Student: The target is a single-stranded DNA-binding protein from Crocinitomicaceae: MRIQQMNHVNLIGQMSSEPTFVEAGGKKIARFSLSTKETYLDEEGNTKDTKNWHSITAWGRWVPILEQLGTKGQALAIEGRLKSRFYNTNGKRQSFTEIEINDLVIL

The starting antibody Fv is: VH: EVKLLESGGGLVKPGGSLKLSCTASGITLKNKLMSWVRQIPEKRLEWVASITAFGSTTYPDSVAGRFTISRDNVRNILYLQMSSLRSEDTALYYCARLNGRNYWGQGTLVTVSS VL: DIVMTQAAFSNPVTLGTSASISCRSTKSIVNEGGITLLYWYLQKPGQSPQLLIYQVSKRASGVPNRFSSSGSGTDFTLRISRVEAEDVGVYYCAQYKDSRPTFGGGTKLEIK

Folding the sequences together gives this model.
């Protein structure tokens, strides 16, 4: 029996950085940070806010859209998938998680 | 605070050349779409050049082959090299960021006259 | 190229009344993200254009809510309720689809 695997992310938040643009392997790529604010109750029942920052990567048709419309504070809804990116720094392997978008809505 | 300051305008004869500069502060020009837009006083605005985040350049037919947009990312300056100038190129030339937050300089006047 | 067309003059308006300025494009100005890339600028005498409206209906920072804009497809309208003396100038529509901007010829707003 084989289990179907899933990798799916939906976020609604604000751009917390202006996009940067990189060309790698013949692909034009846009990268930016998206912040999401979440509200929860602490141990004592007080309302608290927390903010998370997410690294977003876009390519293809989204790149010119982000070049045209991307700015700090812009509200976005995104759908995408988690992706681990690896790189070496002087013999040390390092990684971080980014979200590669499939779809983007300017809000 | 973002400031765009154009310079290099002046009087030039038809067929001549001129290089405009736009010094930017409060914004880094690297990896940004930047444009030049010109205006005959109190007349139509006309886009004349753009440089993309990736360094690709675009121009309308009216100036293609005569104008070249470029930027110096170290000095944070946008350029417009104009050649084979004609009387119809007489205009106030604006350095502008037309996307995201919108920023315009105050313009530099180019006069092409005998 | 996409041509933006405006009338050169609005009818002169009395202070405190409403004005409307029309703009028409020769082609759709909707990008692949579904955003209509229509912009409105005011240029006051001796000044650079200043952004009023972006993406058809969103007001730029500091723009009073008496400015509004609507439209779809190829037809767009800027409306100014309660026109004030400071609103005098030339209003330009512009489209930025495909990073090849084009501007309307401008509509001059005049006060009676």

How does it sit?

Tutor: Every structure and binding verdict here is computed, not measured. Numbering runs sequentially along each chain; binder residues carry VH or VL, and unprefixed residues are the target's.

VH Ala53 and VH Phe54 cover Phe21 on a strand. VH Leu33, VH Asn99, VL Ile35 and VL Leu37 line the helical stretch Glu67 to Leu69. VH Arg97 forms a salt bridge with Glu18, and VL Lys58 hydrogen-bonds to the Leu107 backbone.

Student: What does the first round, VH A53G in CDR-H2, do?

Tutor: Predicted binding is weaker. The alanine rests on Phe21 and hydrogen-bonds to Glu67 through its backbone. Glycine yields no reliable pose, perhaps because it removes a methyl group and loosens the loop.

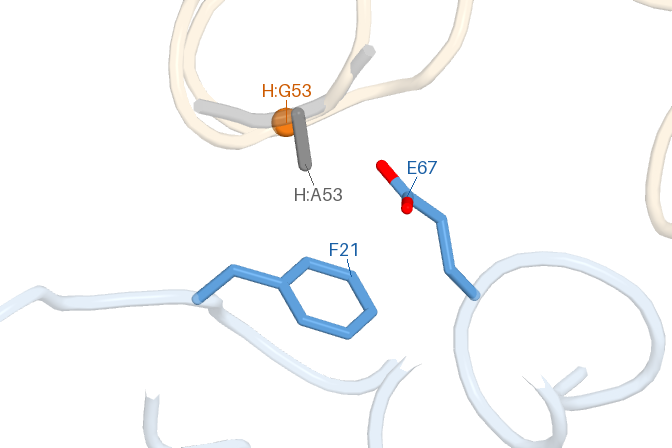
VH A53G is shown near Phe21 and Glu67, with the old side chain gray, the new orange and target residues blue. Dashes in these pictures mark polar contacts in a single prediction; the text counts only contacts that most of the models share.

Student: And VH K32Y in CDR-H1?

Tutor: It weakens predicted binding. Lysine only grazes Glu18, though its charge may suit that acidic neighbor. The tyrosine variant cannot be placed confidently, leaving the cause uncertain.

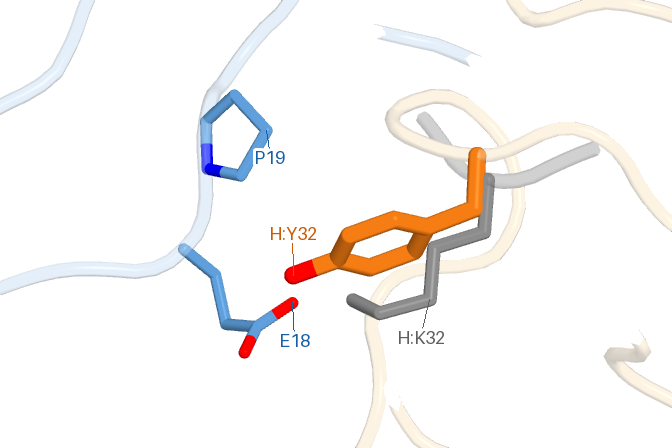
VH K32Y is shown with Glu18 and Pro19.

Student: What about VH N31D, next door?

Tutor: Predicted binding is about the same. Asparagine brushes Phe21, and aspartate brushes Thr20 and Phe21, so neither engages much. The starting sequence remains the working design.

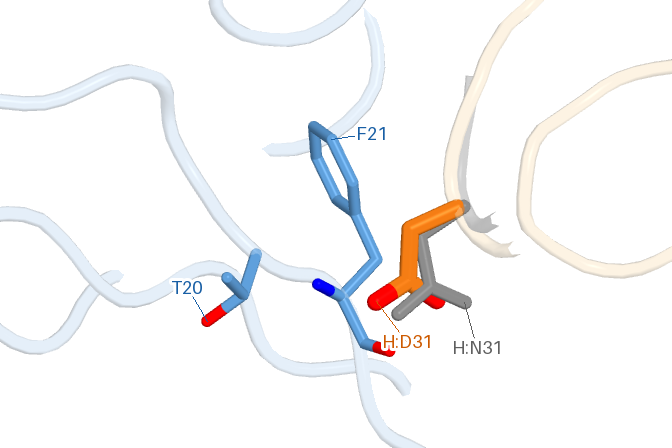
VH N31D appears beside Thr20 and Phe21.

Student: And VH N99T in CDR-H3?

Tutor: Predicted binding hardly changes, so asparagine stays. Threonine still lies against Gln68 but loses the hydrogen bond to the Glu67 backbone, suggesting that bond matters little.

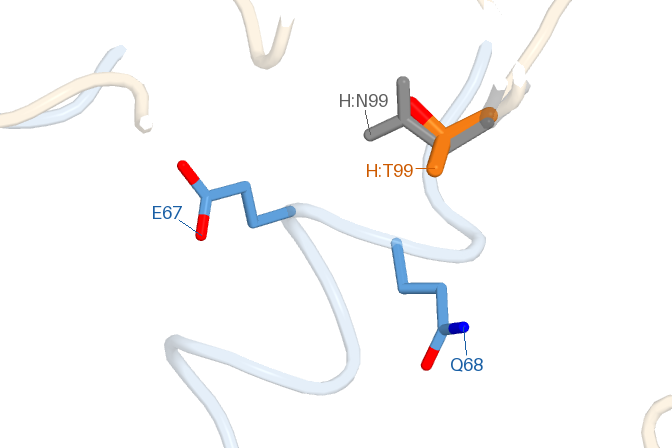
VH N99T is drawn with Glu67 and Gln68.

Student: How does VL G33A in CDR-L1 fare?

Tutor: Predicted binding is stronger, and the substitution enters the working design. Glycine scarcely reaches Ile65, whereas alanine sits against it. The added methyl probably covers some hydrophobic helix surface.

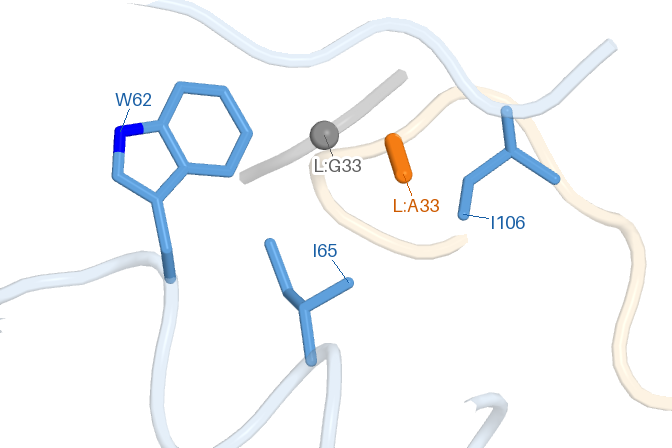
VL G33A is shown with Trp62, Ile65 and Ile106.

Student: What about VH L33I in CDR-H1?

Tutor: It strengthens predicted binding and is kept. Both isomers contact Glu67, but VH Asn31 now settles against Thr20 and Phe21, and VH Ala53 against Glu67. Branching nearer the backbone may improve the surrounding fit, apparently outweighing the loss of VH Arg97's salt bridge and VH Asn99's bond to Glu67.

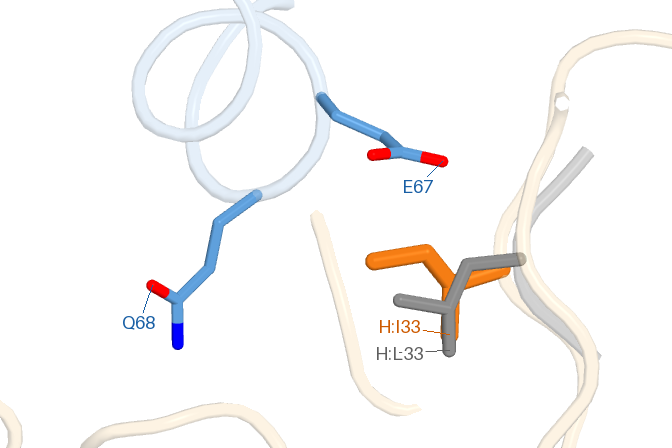
VH L33I appears with Glu67 and Gln68.

Student: And VH N31K?

Tutor: Predicted binding is much weaker. In the working design, asparagine lies against Thr20 and Phe21 and hydrogen-bonds to the Phe21 backbone. Lysine merely skims Phe21 and is probably too long to reproduce that bond.

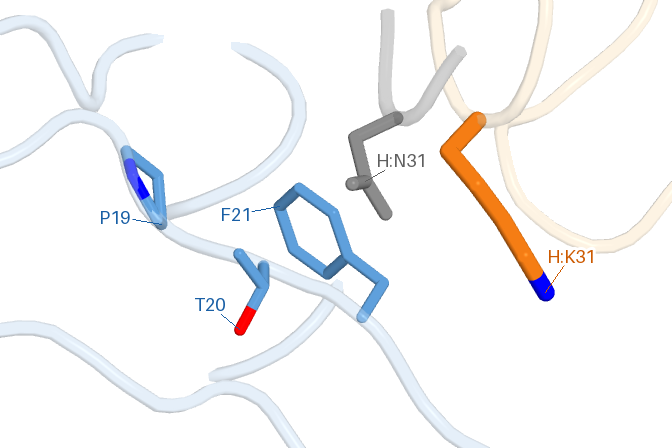
VH N31K is drawn beside Pro19, Thr20 and Phe21.

Student: What happens with VH F54P in CDR-H2?

Tutor: It leaves predicted binding far weaker. Phenylalanine spans Phe21, Val22, Lys28 and Val63, linking strand and helix. Proline gives no dependable pose; it likely cannot cover this largely nonpolar patch and may distort the loop.

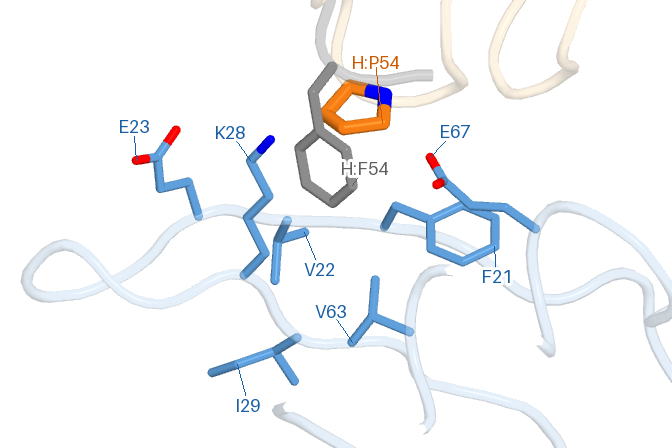
VH F54P is shown with target residues including Phe21, Val22, Lys28 and Val63.

Student: What if VH I33E, VH N99V and VL L37Y come together?

Tutor: Predicted binding weakens sharply. Beforehand, VH Ile33 contacts Glu67, VH Asn99 contacts Gln68, and VL Leu37 in CDR-L1 grazes Gln68 and Leu69. No trustworthy pose emerges afterward. The new glutamate might repel Glu67, but no single substitution can be blamed.

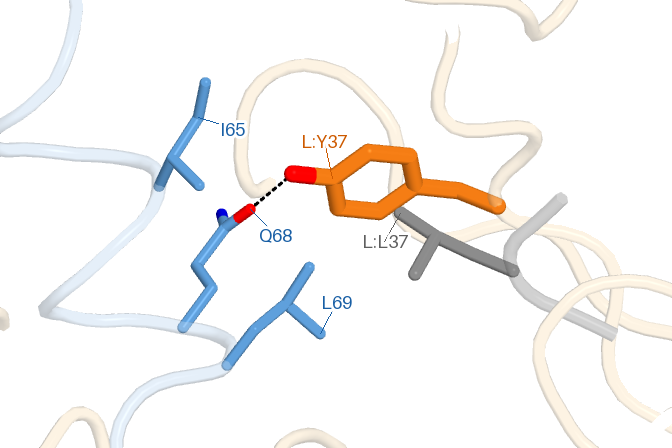
VL L37Y appears with Ile65, Gln68 and Leu69.

Student: And VL I29L and VL N31H in CDR-L1, with VL Y96T in CDR-L3?

Tutor: Together they give stronger predicted binding, and all three join the working design. VL position 29 makes no lasting contact either way. VL His31 rests on Ile65, where asparagine only brushed Gln68 and Leu69. VL Thr96 keeps tyrosine's backbone hydrogen bond to Gln68 and adds one through its side chain. VH Ile33 also reaches Gln68, and VH Arg97 bonds to the Glu67 and Gln68 backbones. The credit belongs to the set.

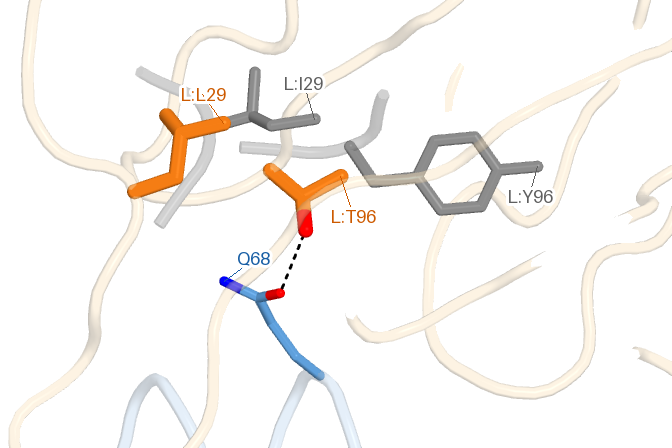
VL Y96T and VL I29L are shown with Gln68.

Student: What does VL T96S do?

Tutor: Binding is predicted to be weaker. Serine retains only the backbone bond to Gln68, so threonine's methyl may help orient the hydroxyl. VH Arg97 loses its Gln68 bond, and VL Glu32 its hold on Arg61 and Trp62. New links from VH Lys32 to Glu18 and VH Gly100 to Gln68 apparently cannot compensate.

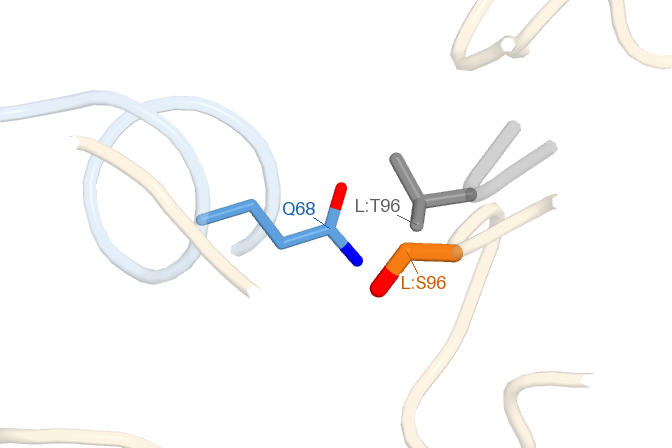
VL T96S is drawn beside Gln68.

Student: And VL E32L in CDR-L1?

Tutor: This round weakens predicted binding. Glutamate lies against Arg61 and Trp62, forming a salt bridge with the arginine. Leucine contacts Arg61 and Ile65 but cannot pair charges. That pairing seems worth the acid's closeness to Asp103.

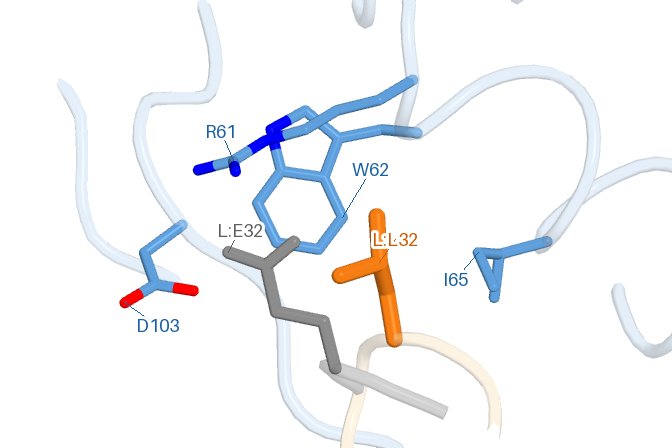
VL E32L appears among Arg61, Trp62, Ile65 and Asp103.

Student: How about VH N31D, VH T52S and VH G100R, one in each VH CDR?

Tutor: The combination has weaker predicted binding. Aspartate preserves asparagine's contacts, and serine skims Glu67 as threonine does. Arginine brushes Gln74, whereas glycine brushes Gln68 and Leu69. Meanwhile VH Asn99 loses Gln68 and VL Ile35 loses Ile65. Arginine's bulk is a plausible cause, but it is not tried alone.

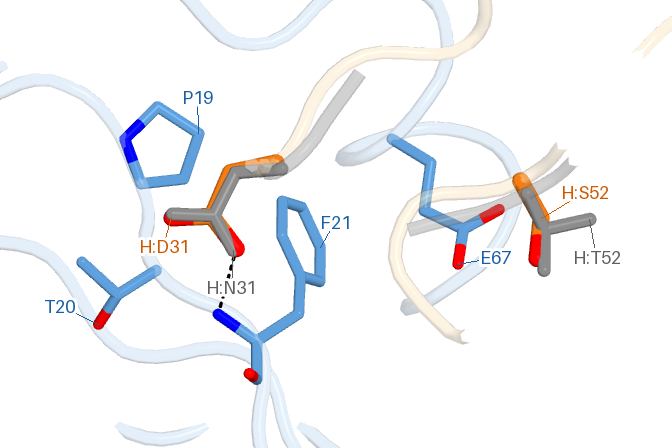
VH N31D and VH T52S are shown with Pro19, Thr20, Phe21 and Glu67.

Student: And VL I35T in CDR-L1?

Tutor: Predicted binding comes out weaker. Isoleucine bridges Ile65 and Ile106; threonine contacts Leu69 and Ile106. Neighboring VL residues gain contacts, but VH Arg97 and VH Asn99 lose hydrogen bonds to the helix. A smaller, polar side chain probably suits this hydrophobic patch less well.

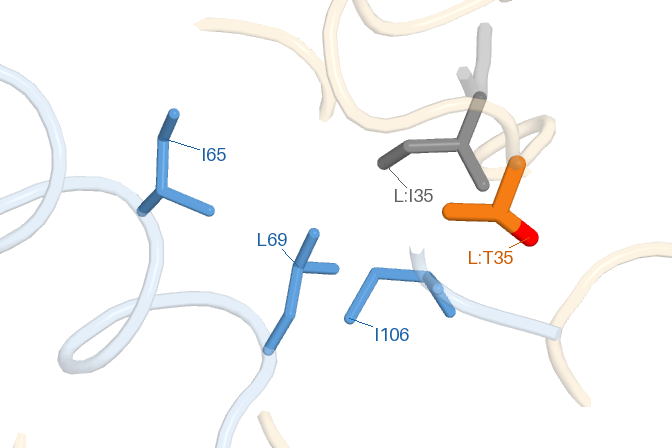
VL I35T is drawn with Ile65, Leu69 and Ile106.

Student: What about VH A53K?

Tutor: Much weaker binding is predicted. Lysine keeps alanine's contacts with Phe21 and Glu67, so those do not explain it. Despite gains at Glu23 and Lys28, VH Asn31 loses its grip on Phe21 and VH Arg97 its Glu67 bond. The long side chain may displace its neighbors.

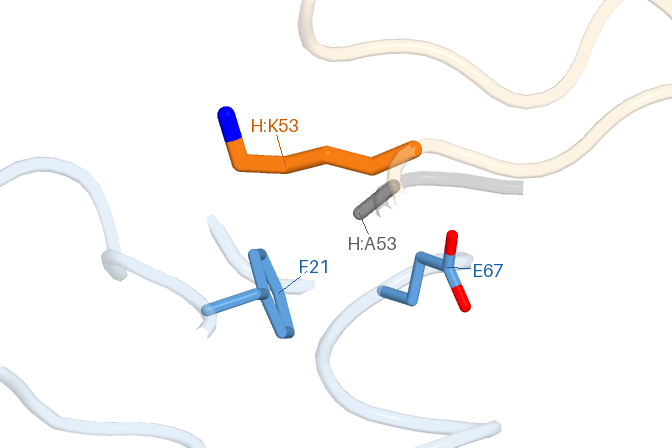
VH A53K appears beside Phe21 and Glu67.

Student: And VL H31F?

Tutor: Predicted binding is essentially level, so histidine stays. Both rings rest on Ile65, and phenylalanine adds Pro64. Gains elsewhere, including a VH Lys32 salt bridge with Glu18, may offset losses such as VH Arg97's bonds to the helix.

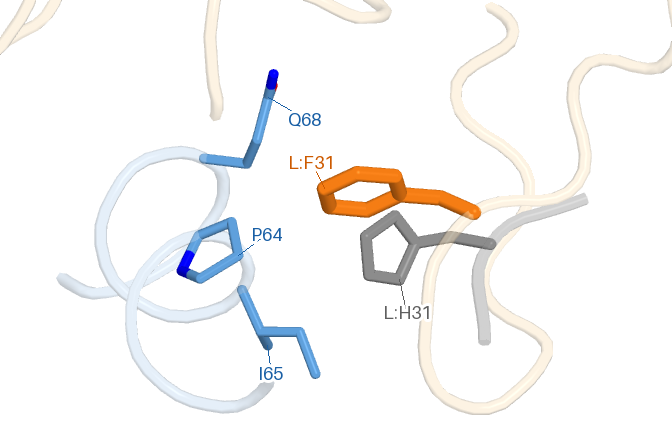
VL H31F is shown with Pro64, Ile65 and Gln68, the old binder overlaid on the new pose.

Student: What does VH N31R do?

Tutor: It makes predicted binding weaker. Arginine only grazes Thr20 and Phe21, giving up asparagine's close fit and bond to the Phe21 backbone, while VH Arg97 loses its Glu67 bond. As with lysine, a long, positive side chain seems a poor match.

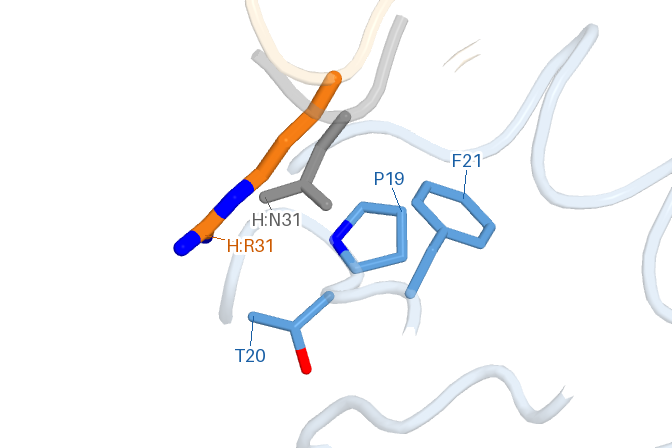
VH N31R is drawn with Pro19, Thr20 and Phe21.

Student: Which design is best overall?

Tutor: The one carrying VH L33I, VL I29L, VL N31H, VL G33A and VL Y96T. Its predicted binding is far stronger than the start's, with moderate confidence in the modelled interface.

Its sequence is: VH: EVKLLESGGGLVKPGGSLKLSCTASGITLKNKIMSWVRQIPEKRLEWVASITAFGSTTYPDSVAGRFTISRDNVRNILYLQMSSLRSEDTALYYCARLNGRNYWGQGTLVTVSS VL: DIVMTQAAFSNPVTLGTSASISCRSTKSLVHEAGITLLYWYLQKPGQSPQLLIYQVSKRASGVPNRFSSSGSGTDFTLRISRVEAEDVGVYYCAQTKDSRPTFGGGTKLEIK

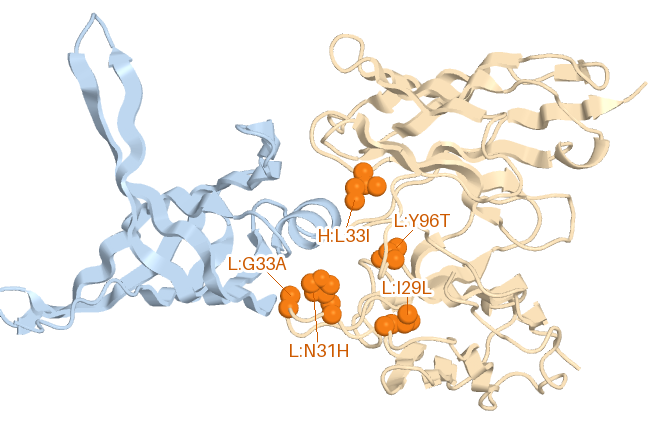
The whole final complex shows the target in pale blue and the binder in pale orange, with side chains that differ from the start as orange spheres.

Student: So what does this target want from a binder?

Tutor: Around Phe21, the predictions favor an aromatic ring at VH 54, a small alanine at VH 53 and a short polar side chain at VH 31. Along Glu67 and Gln68, they favor VH Ile33 and hydrogen-bonding partners, notably VL Thr96, accompanied by VH Arg97 and VH Asn99. Ile65 and Ile106 suit nonpolar VL Ala33 and VL Ile35, with either ring tried at VL 31, while Arg61 suits the acidic VL Glu32.

They disfavor long positive side chains at VH 31 or VH 53, glycine at VH 53, proline at VH 54 and tyrosine at VH 32. They also argue against shrinking VL Ile35 or VL Thr96, or trading the charge of VL Glu32 for leucine.